# Minibinder variants against a COQ10 START domain protein

The target is the Coenzyme Q-binding protein COQ10 START domain-containing protein from Gammaproteobacteria.

Target sequence: MSAVREIRKSVVVAHRAEEMFSLVNDVESYPQFLPWCASARVLQQDDSVMLASLDMAMAGLHKRVTTRNLLEPHRRVELRLVEGPFSRFHAVWTFDDLGEAAARPQTRVGFHIAYALAGRLLGMALGPVLGVVADGLVDSFCRRADALHGRR

Starting binder sequence: SMSVKDRLRLLIRRSTALIAKFEEVVSKMDVTEEDAEPLEMIKYGIKYILRRSQSLLEAEESGTSTLTEEEAEEEVEEIDTLMSSREERVEELQ

Computed backbone of the complex, before any changes:
Amino acid sequence: MSAVREIRKSVVVAHRAEEMFSLVNDVESYPQFLPWCASARVLQQDDSVMLASLDMAMAGLHKRVTTRNLLEPHRRVELRLVEGPFSRFHAVWTFDDLGEAAARPQTRVGFHIAYALAGRLLGMALGPVLGVVADGLVDSFCRRADALHGRR
Amino acid sequence: SMSVKDRLRLLIRRSTALIAKFEEVVSKMDVTEEDAEPLEMIKYGIKYILRRSQSLLEAEESGTSTLTEEEAEEEVEEIDTLMSSREERVEELQ
């Protein structure tokens, strides 16, 4: 059993909370800007829950992860594992509206993930890749937001 | 402060050495049928670093890189983080 890894990131961006929430929740667009994401599908969705499946393909490694995403519109996305190479998995996105500064919207985007891979050798194989993915995730979404909405 | 090219040359040396070390470590293990795929995944992960570093270095040396200097530095930092993690994990295997 692999040790639990925990990553926390937070950044303030000049984009609206609804824009950042919508970007994170637009799971089927992930292959366009996340190199590790080979495919993404929304299997089921209503206003408060999304079932999403991602195929990770990075560094010659290929694994599918399916999560049940609990949605608090424009404020929070909480990810619970349904299927994947994990013995533990929990992730939360938060989007805190900070109002405007100099007529530009300001949002604090937070990301917290805790996970453990299901087996020692599997953890050795996938842990390094997942570490890189998780460490860069917030920055990747910020860059995407700039590309879609312009840097403000 | 090392240049991008010097960092890539170091990554190539580190990944080449780690592949050899990994094979030595695995040769002494009691490998089960269930271990084979995860072990091959670890090996491919190290080989990815080698091949990616070689490709980036060649592009930098030939002037054909499509990356800005900032983008190249970000790429190398990401590979370096992955390399360090791979080294730590293979060490734990011993």

Nothing here is measured: all structures and effects on binding are a model's predictions.

## 1. Met41→Glu

Met41→Glu, in the binder's second helix, is predicted to diminish binding. The methionine lies among target Leu61, Leu122, Ala125 and Leu126, whereas the glutamate design cannot be placed reliably on the target. Burying a carboxylate among these nonpolar side chains is probably too costly, and Met41 stays.

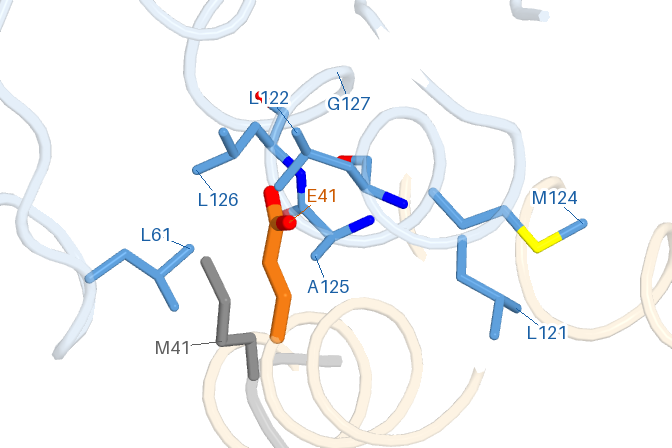
Met41→Glu overlaid on the earlier pose near target Leu61, Leu122, Ala125 and Leu126, with the old side chain gray, the new one orange and target residues blue. Here and below, any dashes link polar atoms that lie close in one sampled model; the discussion ignores those that don't recur across predictions.

## 2. Tyr48→Phe

With Tyr48→Phe, farther along helix 2, the design scores below the starting binder. Tyrosine rests against Ala59 in a target loop; with phenylalanine, the binding geometry becomes uncertain. Only a hydroxyl is removed, and the contacts do not explain why it matters. The mutation is dropped.

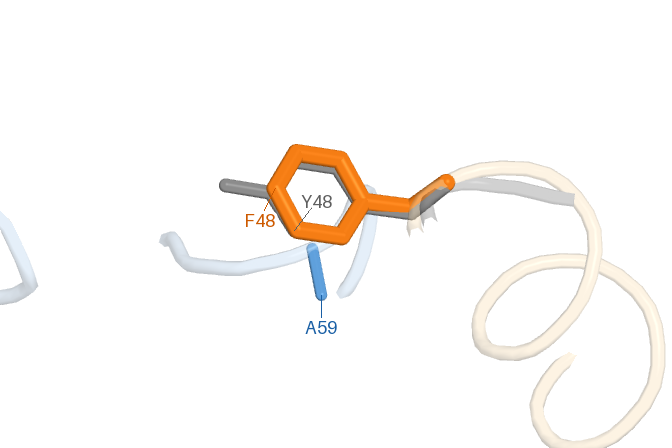
Tyr48→Phe beside target Ala59, with the variant laid onto the earlier pose.

## 3. Ile42→Asp

The modelled interface deteriorates when binder helix 2 takes Ile42→Asp. Isoleucine covers target Met124 and Ala125, and the aspartate design finds no convincing arrangement. A short, charged side chain seems a poor partner for this greasy helical surface, so the starting design stands.

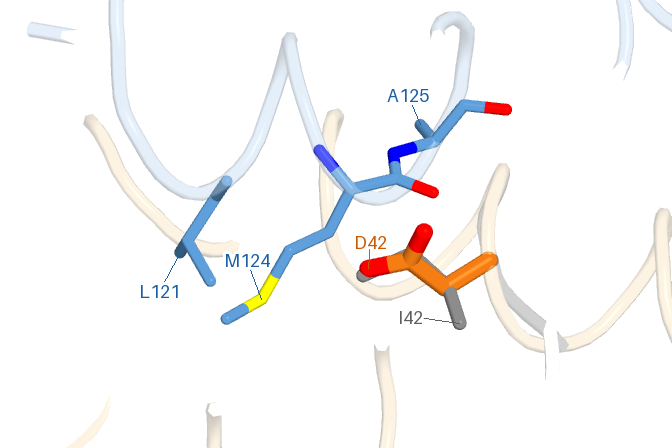
Ile42→Asp superimposed on the earlier pose, with target Leu121, Met124 and Ala125.

## 4. Tyr48→Trp

A binder carrying Tyr48→Trp is predicted to bind better than the start. Tryptophan keeps the contact with target Ala59 and extends it to Gly60. Glycine leaves the loop backbone accessible, which may suit a broad, flat indole ring. This becomes the best design so far.

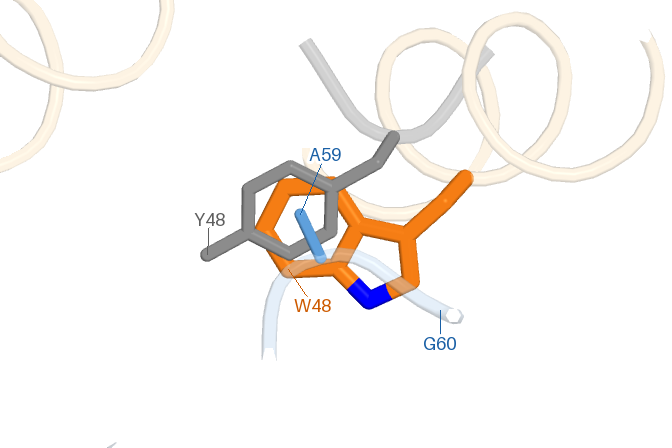
Tyr48→Trp next to target Ala59 and Gly60.

## 5. Ile42→Thr

Ile42→Thr, in binder helix 2, scores far below the best design so far. Where isoleucine meets target Met124 and Ala125, threonine leaves the model without a dependable complex. It preserves the branched shape but is smaller and more polar. Together with the aspartate result, this suggests a need for nonpolar bulk, and Ile42 is retained.

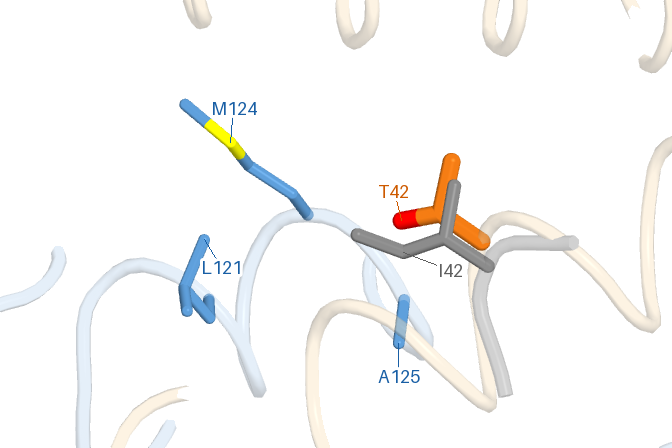
Ile42→Thr laid onto the earlier pose alongside target Leu121, Met124 and Ala125.

## 6. Arg89→Phe

In the binder's third helix, Arg89→Phe is predicted to diminish binding sharply. Arginine leans on target Met124 while sitting near the like-charged target Arg5. Phenylalanine removes that charge, yet the design has no trustworthy placement. A rigid ring may be too bulky here, and the mutation is discarded.

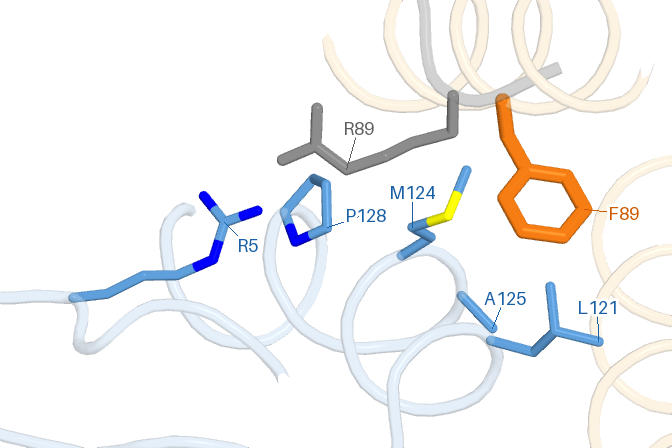
Arg89→Phe with target Arg5, Leu121, Met124, Ala125 and Pro128.

## 7. Asp35→Phe

The design with Asp35→Phe, early in helix 2, is predicted to bind much worse. Aspartate touches target Leu121, and after the swap the model cannot settle how the proteins meet. That contact does not explain the loss, but evidently a neighbouring leucine does not guarantee that a hydrophobic replacement helps. Binder Asp35 stays.

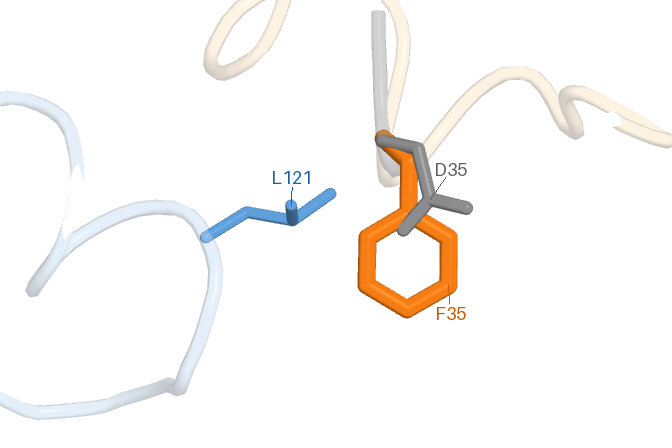
Asp35→Phe near target Leu121, overlaid on the earlier pose.

## 8. Glu78→Met

With Glu78→Met in binder helix 3, the modelled interface improves. Glutamate lies against target Val132, while methionine instead reaches Met58 on a target strand. Both partners are nonpolar, so a flexible, uncharged side chain plausibly fits this region better. Met78 is carried forward with Trp48.

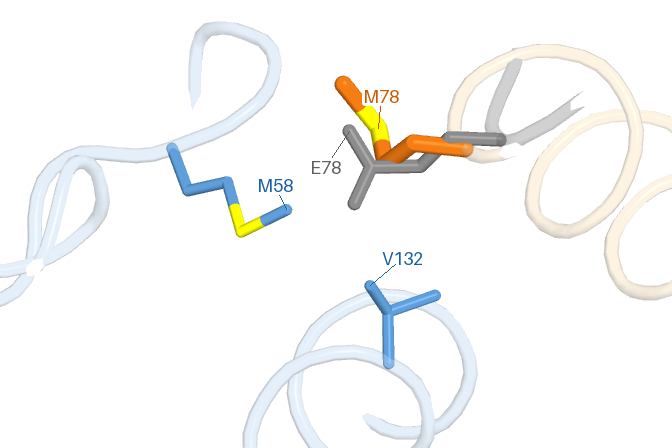
Glu78→Met with target Met58 and Val132.

## 9. Arg89→Val

Arg89→Val in helix 3 is predicted to boost binding. Valine preserves the contact with target Met124 and removes the positive charge near target Arg5. Relief of repulsion probably contributes, but phenylalanine also removes the charge, so compact size appears to matter too. Val89 joins the best design so far.

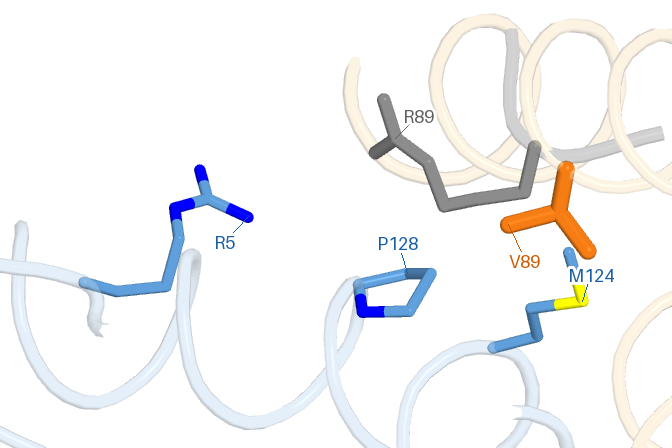
Arg89→Val with target Arg5, Met124 and Pro128.

## 10. Trp48→Ile

The modelled interface deteriorates greatly with Trp48→Ile in helix 2. Tryptophan spans target Ala59 and Gly60, but isoleucine only grazes Ala59. Elsewhere, binder Tyr44 now meets Ala59, and binder Glu37 forms a salt bridge with target Lys63. Meanwhile, binder Ile42, Met78 and Leu82 lose touch with target Met124, Met58 and Pro128, respectively. The large ring may help seat the whole binder, and Trp48 is kept.

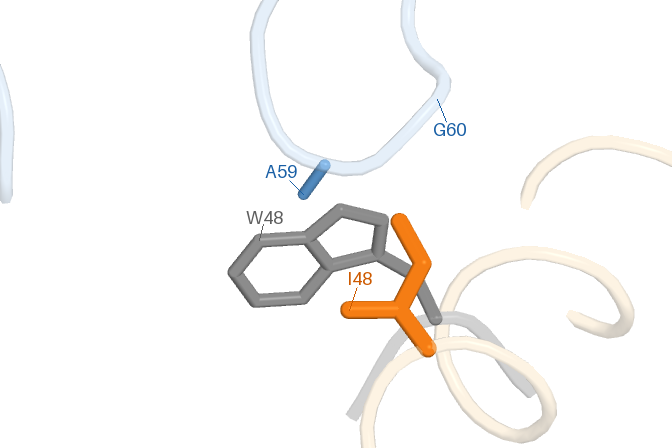
Trp48→Ile beside target Ala59 and Gly60.

## 11. Arg86→Tyr

Arg86→Tyr, in binder helix 3, scores above the best design so far. Arginine hydrogen-bonds to the backbone of target Met124 and Ala125 and rests on Pro128. Tyrosine keeps the Ala125 bond and the proline contact, and aromatic rings often pair well with proline, which could explain the gain. Binder Thr81 also picks up target Val132, while binder Trp48 slips off target Gly60. Tyr86 is adopted.

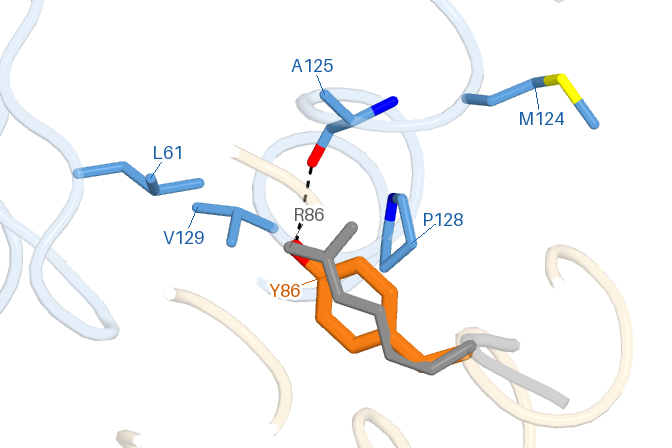
Arg86→Tyr among target Leu61, Met124, Ala125, Pro128 and Val129.

## 12. Val89→Met

After Val89→Met in helix 3, the binder is predicted to bind far worse. Methionine retains valine's contact with target Met124 and adds Pro128, but binder Thr81 loses target Val132 and binder Glu92 loses target Met124. The longer side chain may nudge the helix out of position, gaining locally at its neighbours' expense. Val89 remains.

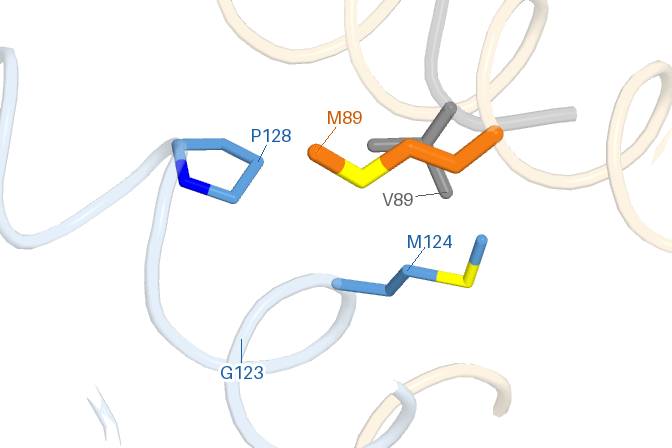
Val89→Met with target Gly123, Met124 and Pro128.

## 13. Ser85→Tyr

Ser85→Tyr, also in binder helix 3, is predicted to diminish binding severely. Both side chains contact target Pro128, so the contacts offer no clear cause. One possibility is that the helices approach too closely here to accommodate a ring. The serine stays.

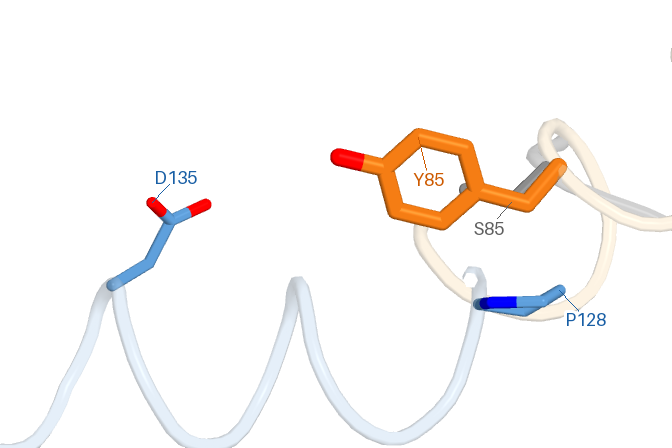
Ser85→Tyr with target Pro128 and Asp135.

## 14. Val89→Ala

Trimming the binder with Val89→Ala gives a design that scores below the best design so far. Alanine still reaches target Met124, but a methyl group presumably covers it less fully than valine's branched side chain does. Valine is retained.

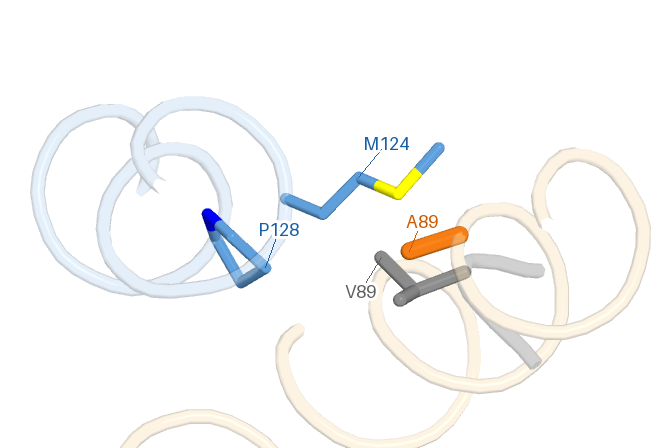
Val89→Ala near target Met124 and Pro128.

## 15. Tyr44→Lys

Tyr44→Lys, in binder helix 2, is predicted to boost binding. Tyrosine sits against target Gly60, whereas lysine only brushes Ala59, Gly60 and Leu61. These lighter contacts do not account for the gain, though a flexible chain might ease crowding at the loop. Lys44 is kept.

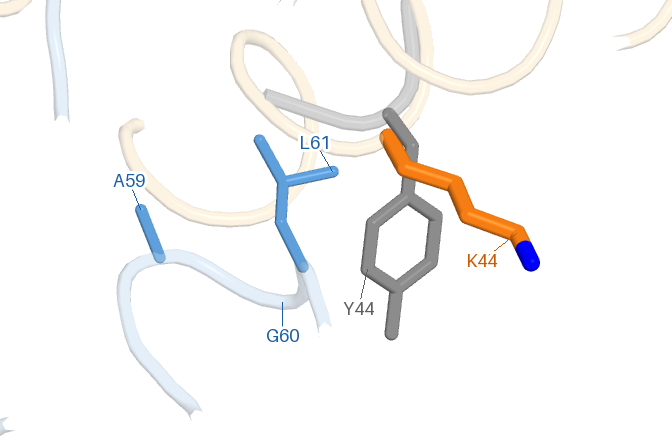
Tyr44→Lys with target Ala59, Gly60 and Leu61.

## The resulting design

Design 15 is the best overall and scores far above the start, with a confidently modelled interface. It combines Tyr44→Lys, Tyr48→Trp, Glu78→Met, Arg86→Tyr and Arg89→Val.

Final binder sequence: SMSVKDRLRLLIRRSTALIAKFEEVVSKMDVTEEDAEPLEMIKKGIKWILRRSQSLLEAEESGTSTLTEEEAEEEVEMIDTLMSSYEEVVEELQ

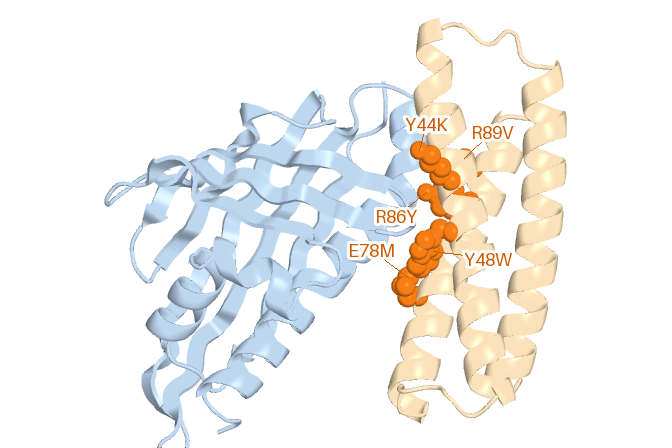
The whole final complex, with the target pale blue, the binder pale orange and side chains that differ from the start shown as orange spheres.

## What this target wants from a binder

The predictions favor a largely nonpolar face, formed by two binder helices, against the target's helical surface from Leu121 to Val132 and the nearby segment from Met58 to Lys63.

On binder helix 2, they favor hydrophobic Met41 and Ile42 around target Ala125, a broad tryptophan at position 48 against target Ala59, and lysine over tyrosine at position 44. On helix 3, they favor methionine at 78 toward target Met58, a small serine at 85, and tyrosine at 86, which pairs a backbone hydrogen bond with packing against target Pro128. Position 89 appears sensitive to size, with compact, uncharged valine doing best against target Met124. Binder Pro38, Leu39, Thr81, Leu82, Glu92 and Leu93 complete the contact surface, though their alternatives are untested.

The predictions disfavor acidic residues at binder positions 41 and 42, threonine at 42, phenylalanine or isoleucine at 48, and the aromatic replacements tried at 35 and 85. At 89, they argue against long or bulky side chains and, less strongly, alanine. A new contact alone is a poor guide to predicted binding, especially when packing is lost elsewhere.